# Fitting a nanobody to a charged helical surface

How can a binder grip helices that mix lysine and arginine with amides and hydrophobic side chains? Polar groups give up water on burial and need partners in return, while nonpolar surfaces need a close fit. A nanobody faces this problem on a bacterial DnaJ domain-containing protein.

Target sequence: MHTVKLNGKEIKLFRDEVASHQKLAELIRKAERKCLRQLNLEDSATKAEIKARFKDLVKRHHPDLNRGDRRSEDKLREVIQAYNYLKQAGLV

Starting nanobody: QVQLQESGGGLVQAGGSLRLSCAASGNIRNINMSGWYRQAPGKEREFVASIVELDLTFYADSVKGRFTISRDNAKNTVYLQMNSLKPEDTAVYYCAVLAFLRGSLFPLYLYWGQGTQVTVSS

Predicted structure:
């Protein structure tokens, strides 16, 4: 823990706070890579490629009204979840 | 928790039109897919229409060309414009959505409305 003075006040800076940001950033990058793989994309995929792949996968896995086709429904949910994570991360 | 409220149902003559609305409320971060299903007496619930992100739309063959799904994301509302109605369209219409809750990245949850009656007289 480091202390610096600013405007006559002591402000404490924690080394753990910096390490926490580095750990969070790595977890975010790891989750982004996972989402790209779930869409069968490389880490270098562009925003346009991500949108195009999303549209293709949704069309392939559009929900079957027959309750016996859980694989298609689960895949569609996975695709939507991955796309939305990438959107929240600013990659789409 | 998410709640869906359908409205716009009623009694209409064959050839007429109705517009159904489904307003979603609650702790919603975003709605990713919305759809309409219907169930006539003595029949299984069947798919009618859905809209997914990037304006991808899907329709059952029996309603294609007559029904149009649309949405207003600012109001968390999905619409079904039903034109050229037939007695065979008589059913309880249910709204369904896949949505994320606020403060959660996962999972994506499925919610159903209570249903609205559409009756088409010949």
């Amino acid at each position: 823990m480091h202390t610096v003075k600013l405007n006559g006040k002591e402000i404490k800076l924690f080394r753990d706070e910096v390490a926490s940001h580095q750990k969070l950033a790595e977890l975010i990058r790891k989750a982004e890579r996972k989402c790209l793989r779930q869409l069968n994309l490389e880490d270098s995929a562009t925003k346009a490629e991500i949108k195009a792949r999303f549209k293709d996968l949704v069309k392939r896995h559009h929900p079957d009204l027959n309750r016996g086709d859980r694989r298609s429904e689960d895949k569609l949910r996975e695709v939507i979840q991955a796309y939305n994570y990438l959107k929240q991360a600013g990659l789409v | 928790q998410v709640q869906l409220q359908e409205s716009g149902g009623g009694l209409v003559q064959a050839g007429g039109s109705l517009r159904l609305s489904c307003a979603a409320s609650g702790n919603i971060r975003n709605i990713n897919m919305s759809g309409w299903y219907r169930q006539a007496p003595g029949k299984e619930r069947e798919f009618v229409a859905s809209i997914v992100e990037l304006d991808l739309t899907f329709y059952a063959d029996s309603v294609k060309g007559r029904f149009t799904i649309s949405r207003d994301n600012a109001k968390n509302t999905v619409y079904l414009q039903m034109n050229s109605l037939k007695p065979e369209d008589t059913a309880v219409y249910y709204c369904a959505v896949l949505a994320f809750l606020r403060g959660s990245l996962f999972p994506l949850y499925l919610y159903w409305g209570q249903g609205t009656q559409v009756t088409v007289s010949s």

All structures and binding effects here come from computation, and none has been measured. Numbering runs sequentially along each chain, without an antibody numbering scheme. Mutations are always in the nanobody, and target residues are identified as such.

## Round 1: Leu56Gln, Phe106His, Leu110Asp

Leu56 in CDR2 rests on target Lys55 and Val58. In CDR3, Phe106 meets target Gln81, and Leu110 grazes target Arg77. What happens when all three become polar?

Prediction: The combination is favored by the calculation and becomes the working design. Gln56 keeps the same neighbors, His106 has no steady partner, and Asp110 forms a salt bridge with target Arg77. That charge pair plausibly helps, though its contribution is not isolated.

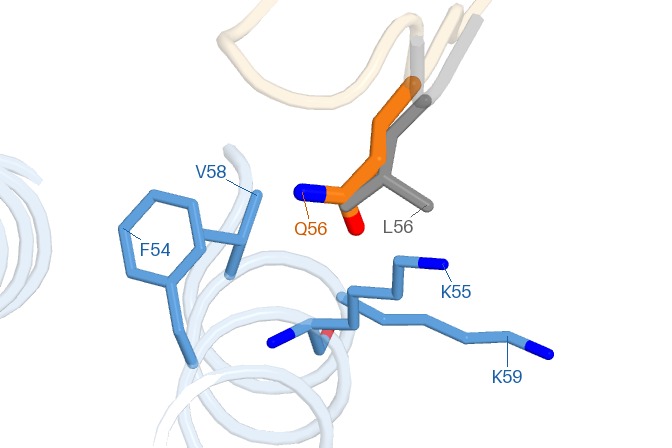
Leu56Gln beside target Lys55 and Val58, with the old side chain gray, the new one orange and target residues blue. Each close-up shows one of several predicted models, with close polar atoms joined by dashes; some don't hold up in repeat predictions, and the text doesn't count them.

## Round 2: Leu98Phe, Ser104Ala, Leu108Pro

Within CDR3, Leu98 brushes target Arg77 and Ile80, Ser104 has no lasting contact, and Leu108 lies against target Ile80 and Gln81. Does reshaping this loop matter?

Prediction: The set is predicted to be neutral and is not kept. Phe98 settles against target Arg77 and Ile80, while Pro108 retains only target Gln81. Gain and loss may cancel.

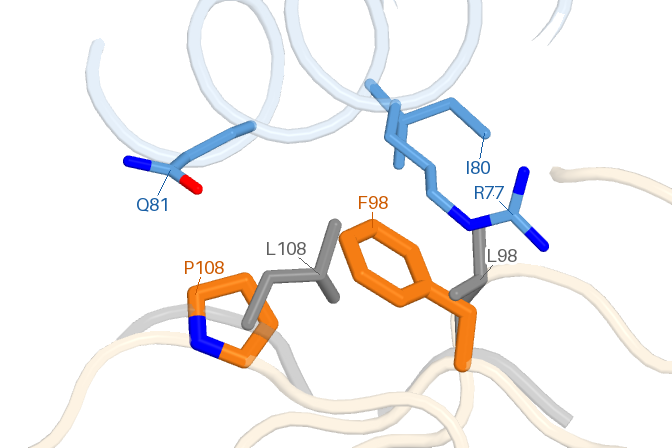
Leu108Pro and Leu98Phe near target Arg77, Ile80 and Gln81.

## Round 3: Gly103Ser, Pro107Ile

Neither Gly103 nor Pro107 in CDR3 steadily touches the target. Can replacing them affect binding?

Prediction: The modelled interaction gets stronger, and both mutations join the working design. Ile107 only skims target Gln81, but His106 now reaches target Tyr85, and the Leu108 backbone regains a hydrogen bond to target Gln81 lost in round 1. Glycine and proline have unusual backbone preferences, so replacing them may reseat the loop.

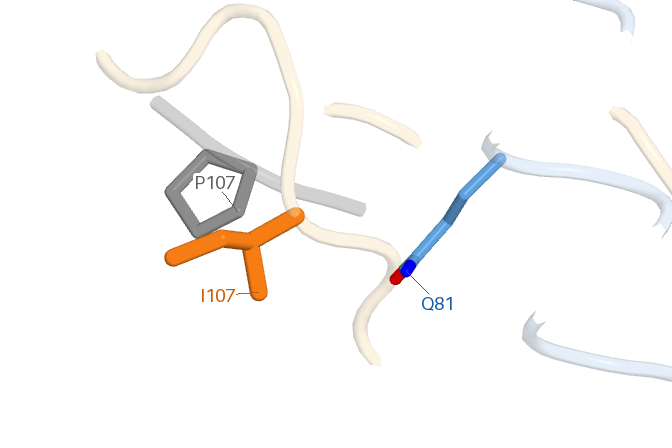
Pro107Ile beside target Gln81.

## Round 4: Ser50Phe, Glu53Ile

In CDR2, Ser50 hydrogen-bonds to target His62. Glu53 lies against target Phe54 and Tyr83, hydrogen-bonds to target Asn84 and pairs with target Lys87. How do hydrophobic replacements fare?

Prediction: Predicted affinity decreases sharply, and the pair is discarded. No reliable binding arrangement emerges. Neither new side chain can make the old polar bonds, and either could be responsible.

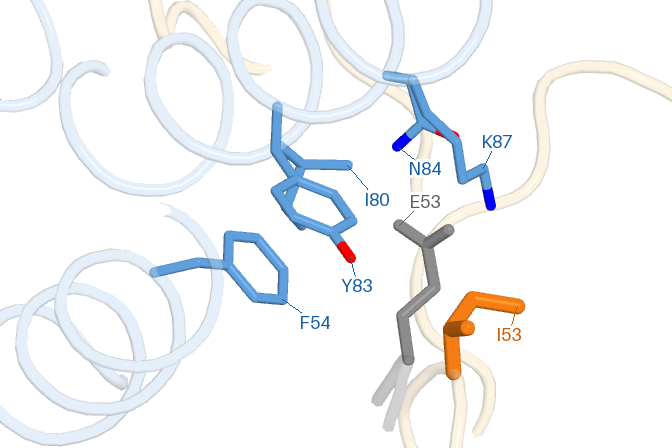
Glu53Ile laid onto the earlier pose, near target Phe54, Tyr83, Asn84 and Lys87.

## Round 5: Ser50Ala

What follows if Ser50 loses only the hydroxyl that bonds to target His62?

Prediction: The mutation is predicted to be harmful, so serine stays. Ala50 touches target Pro63 instead, and both Asn32 and Glu53 lose hydrogen bonds to target Asn84. The hydroxyl may help align the wider interface.

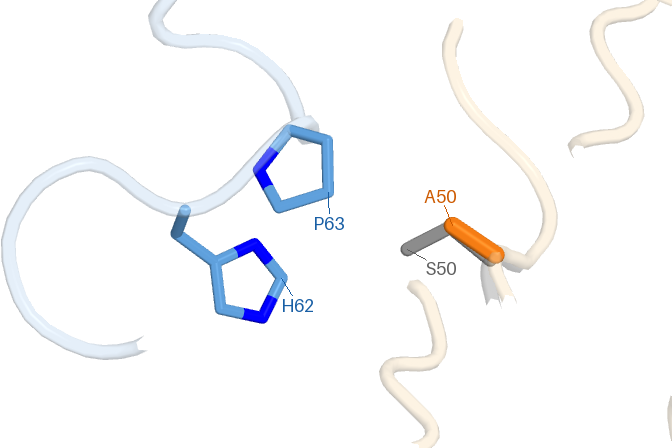
Ser50Ala beside target His62 and Pro63.

## Round 6: Asn32Lys, Leu54Tyr

Asn32 in CDR1 contacts target Ile80 and hydrogen-bonds to target Asn84. Leu54 in CDR2 nestles among target Lys51, Phe54 and Lys55. How do larger residues suit these sites?

Prediction: The pair is strongly disfavored by the calculation and is dropped. The complex cannot be placed with confidence. Crowding, or added positive charge near a basic surface, could explain this.

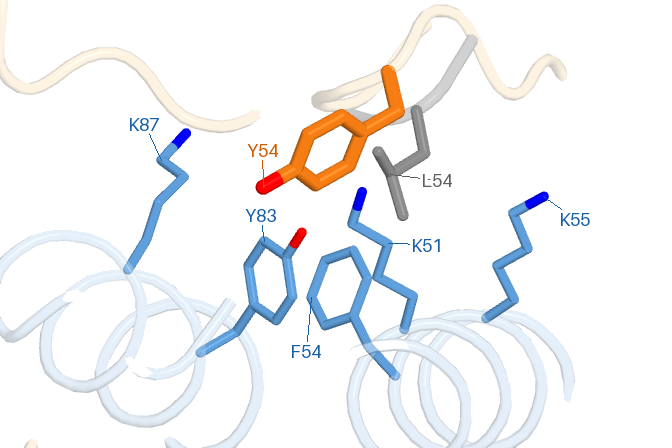
Leu54Tyr laid onto the earlier pose, near target Lys51, Phe54 and Lys55.

## Round 7: Val52Ser, Leu98Val, Asp110Ser

Val52 in CDR2 sits against target Val58, Leu98 grazes target Arg77 and Ile80, and Asp110 pairs with that arginine. What do smaller side chains do?

Prediction: The modelled interaction gets much weaker, and the working design stands. No dependable pose remains. Losing hydrophobic surface and a salt bridge together is a likely cause, but the costs cannot be separated.

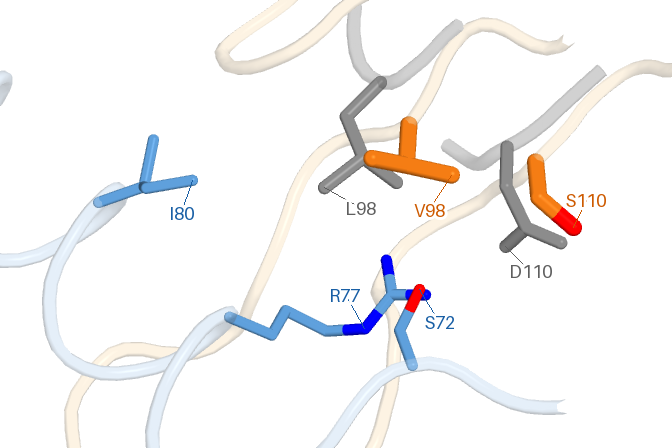
Asp110Ser and Leu98Val laid onto the earlier pose, near target Arg77 and Ile80.

## Round 8: Tyr59Phe, Leu105Met, Ile107Leu

Tyr59 in CDR2 has no steady partner. In CDR3, Leu105 brushes target Gln88, and Ile107 brushes target Gln81. Do conservative swaps register?

Prediction: Predicted affinity is essentially unchanged, and none is retained. The nanobody shifts, gaining a hydrogen bond from framework Tyr37 to target Asp64 while losing the one from Glu53 to target Asn84. These may offset each other.

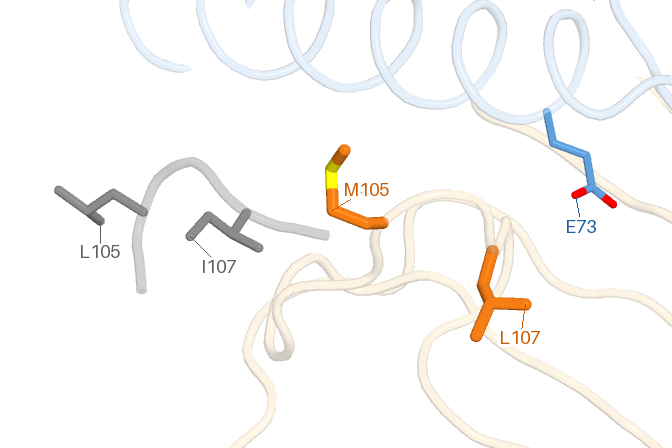
Ile107Leu and Leu105Met near target Glu73, with the old binder laid onto the new pose.

## Round 9: His106Phe, Ile107Pro

His106 rests on target Tyr85, and Ile107 skims target Gln81. What does restoring their starting residues do?

Prediction: The reversal is predicted to be deleterious and is set aside. Phe106 lands on target Arg70, Leu108 leaves target Ile80, and Phe100 leaves target Asn84. CDR3 appears to be repositioned, consistent with round 3.

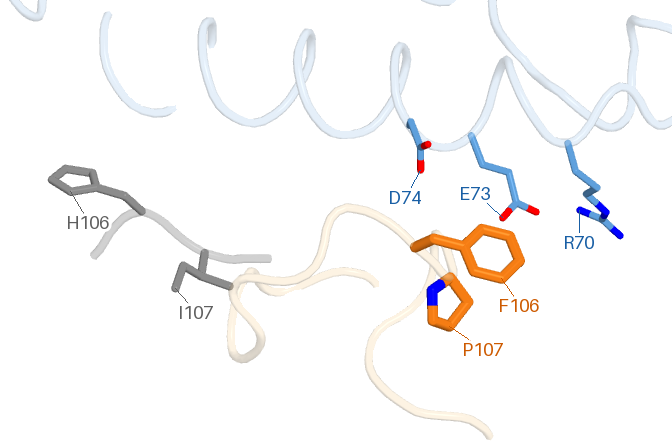
His106Phe and Ile107Pro near target Arg70, Glu73 and Asp74, with the old binder laid onto the new pose.

## Round 10: Leu105Asn

Leu105 makes only glancing contact with target Gln88. How does a small amide compare?

Prediction: The swap is predicted to be harmless, without enough benefit to keep. Asn105 finds no steady partner, suggesting that this position mostly faces solvent.

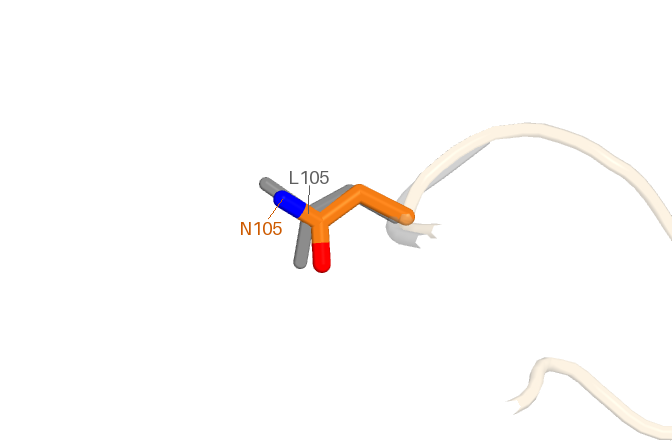
A close view of Leu105Asn, with no target residue near enough to draw.

## Round 11: Asn32Arg, Glu53Asp, Tyr59Leu

Asn32 and Glu53 both bond to target Asn84, and Glu53 also pairs with target Lys87. Tyr59 has no lasting contact. What comes of changing all three?

Prediction: The trio is predicted to be severely harmful and is rejected. Its placement is uncertain. Aspartate keeps the charge but may lack reach, while arginine adds bulk and positive charge; neither effect is isolated.

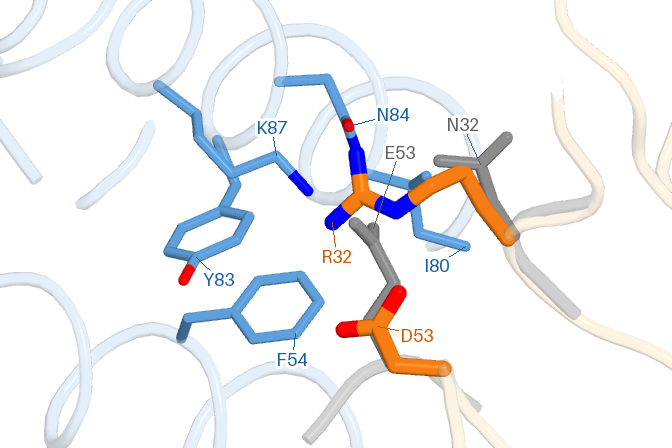
Asn32Arg and Glu53Asp laid onto the earlier pose, near target Ile80, Asn84 and Lys87.

## Round 12: Glu53Asn

Glu53 engages target Phe54, Tyr83, Asn84 and Lys87. What if it alone becomes a shorter, uncharged amide?

Prediction: Predicted affinity decreases steeply, so glutamate remains. No convincing pose is found. This single mutation shows that the position matters, probably through charge, reach or both.

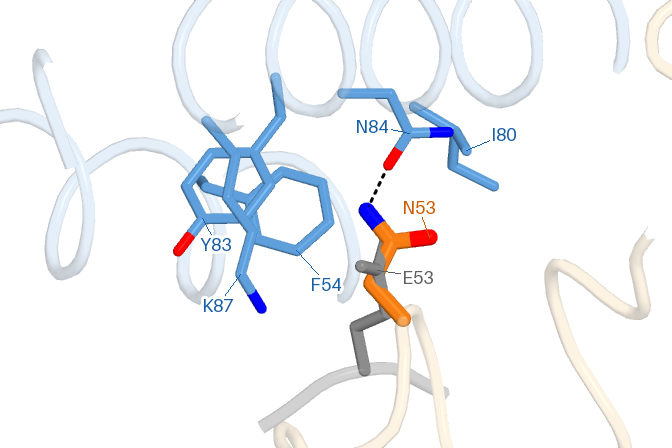
Glu53Asn near target Phe54, Tyr83, Asn84 and Lys87.

## Round 13: Ser50Gln

Ser50 offers target His62 a short hydrogen-bonding group. How does a longer one perform?

Prediction: Glutamine is disfavored by the calculation and is not adopted. It merely brushes target His62, Pro63 and Leu76, while Leu108 loses backbone hydrogen bonds to target Arg77 and Gln81. Taken with alanine, this suggests that both size and polarity count.

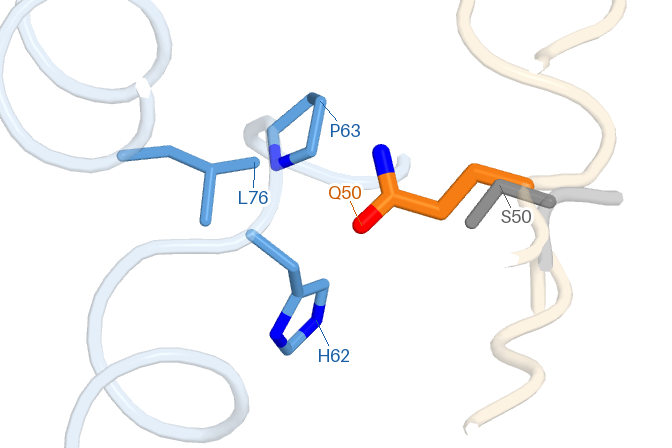
Ser50Gln beside target His62, Pro63 and Leu76.

## Round 14: Leu105Gln, Tyr109His

In CDR3, Leu105 grazes target Gln88, and Tyr109 grazes target Arg77. Do these light contacts matter?

Prediction: The pair is predicted to be neutral, leaving the working design unchanged. Neither replacement holds a contact, so the originals probably contribute little.

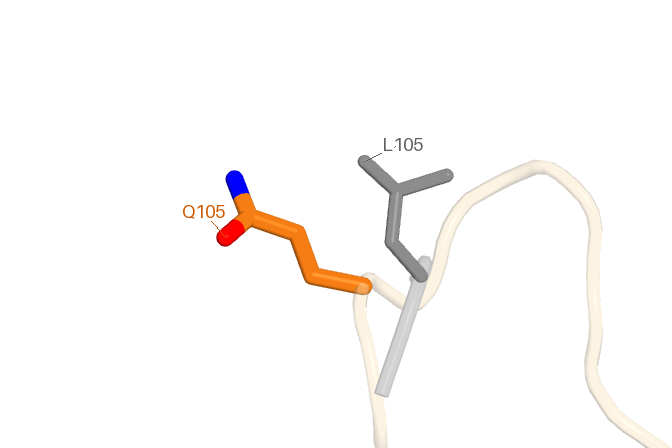
A close view of Leu105Gln, with no target residue in range.

## Round 15: Asn32Ala

Asn32 lies against target Ile80 and hydrogen-bonds to target Asn84. What does trimming it to a methyl group do?

Prediction: The mutation is predicted to be beneficial and enters the working design. Ala32 hardly touches either residue, but Asn30 takes over the bond to target Asn84. Val52 gains contact with target Phe54, and Leu54 with target Tyr83. Less bulk may let these neighbors settle closer.

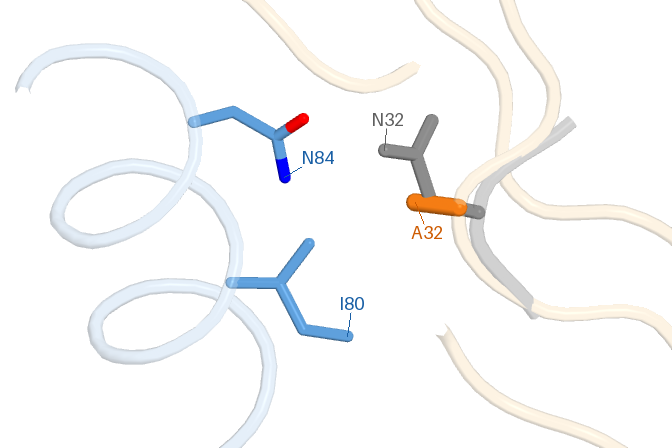
Asn32Ala beside target Ile80 and Asn84.

## Round 16: Phe58Asn

Phe58 in CDR2 spreads across target Val58, Lys59, His62 and Leu65. What happens when an amide replaces the ring?

Prediction: The modelled interaction gets far weaker, and phenylalanine stays. Asn58 hydrogen-bonds to target His62 and touches target Asp64, but abandons the other three partners. One new bond apparently cannot repay that broad packing.

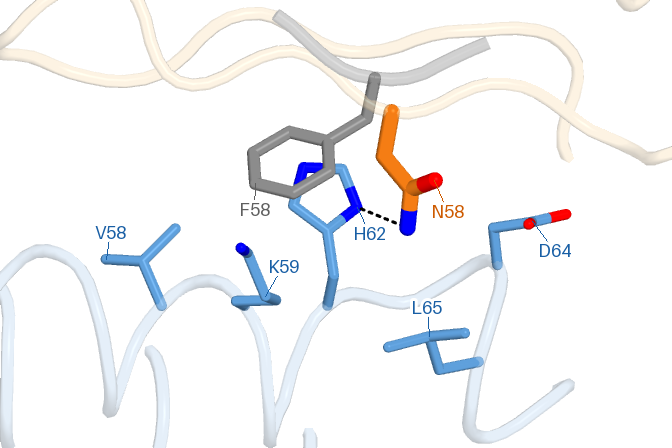
Phe58Asn among target Val58, Lys59, His62, Asp64 and Leu65.

## Round 17: Leu54Ile, Ile107Leu

Leu54 fits among target Lys51, Phe54, Lys55 and Tyr83, while Ile107 skims target Gln81. Does moving a branch point matter?

Prediction: Predicted affinity decreases, and the pair is dropped. Ile54 has no steady contact, and Asn30 and Glu53 lose their bonds to target Asn84. Leu107 still skims target Gln81, making position 54 the likelier cause.

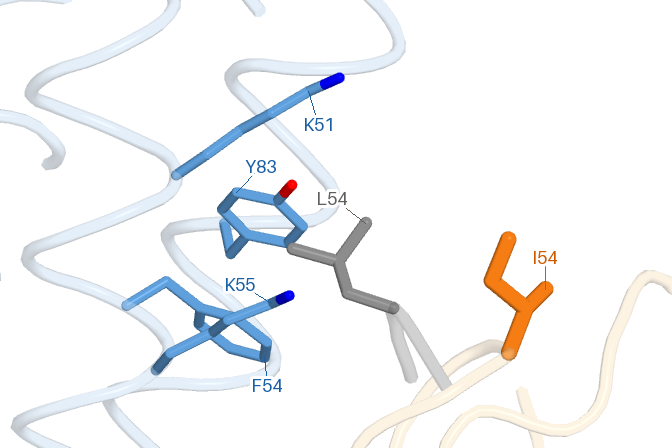
Leu54Ile near target Lys51, Phe54, Lys55 and Tyr83.

## Round 18: Leu54Ala, Leu105Ile

Leu54 occupies that same patch, and Leu105 brushes target Gln88. What comes of shortening one and rebranching the other?

Prediction: The combination is predicted to be deleterious and is not kept. Ala54 retains target Lys51, Phe54 and Lys55 but loses target Tyr83, and Ile105 has no steady partner. Since position 105 tolerates other replacements, reduced packing at 54 is the probable explanation.

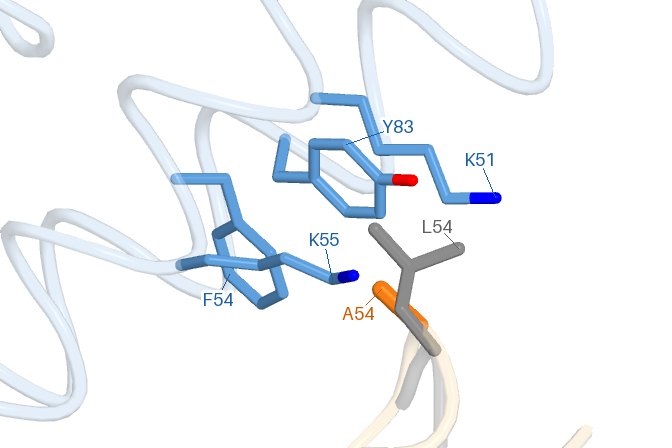
Leu54Ala near target Lys51, Phe54, Lys55 and Tyr83.

## What this target wants

The best design comes from round 15 and carries Asn32Ala, Leu56Gln, Gly103Ser, Phe106His, Pro107Ile and Leu110Asp. Its predicted binding is far better than the starting nanobody's, with moderate confidence in the modelled interface.

Final nanobody: QVQLQESGGGLVQAGGSLRLSCAASGNIRNIAMSGWYRQAPGKEREFVASIVELDQTFYADSVKGRFTISRDNAKNTVYLQMNSLKPEDTAVYYCAVLAFLRSSLHILYDYWGQGTQVTVSS

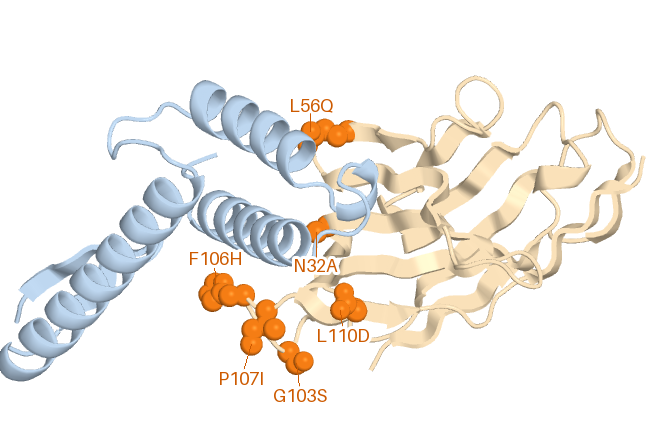
The final complex, with the target pale blue, the nanobody pale orange and side chains that differ from the start as orange spheres.

The predictions favor a CDR2 that combines precise polar bonds with hydrophobic fit. Single mutations support Ser50 for target His62, Glu53 for target Asn84 and Lys87, and the Phe58 ring across target Val58, Lys59, His62 and Leu65. Combined mutations suggest keeping Leu54 against target Phe54 and its neighbors. In CDR1, a small residue at 32 is favored, with Asn30 bonding to target Asn84.

In the modelled CDR3, Phe100 and Leu108 cover target Ile80 and Gln81, His106 meets target Tyr85, and Asp110 pairs with target Arg77, though their individual contributions remain untested. Position 105 appears permissive.

The calculations argue against shortening and neutralizing Glu53, resizing Ser50 or trading the Phe58 ring for a small amide. More tentatively, they discourage long basic residues at 32, reshaping Leu54 and restoring proline at 107.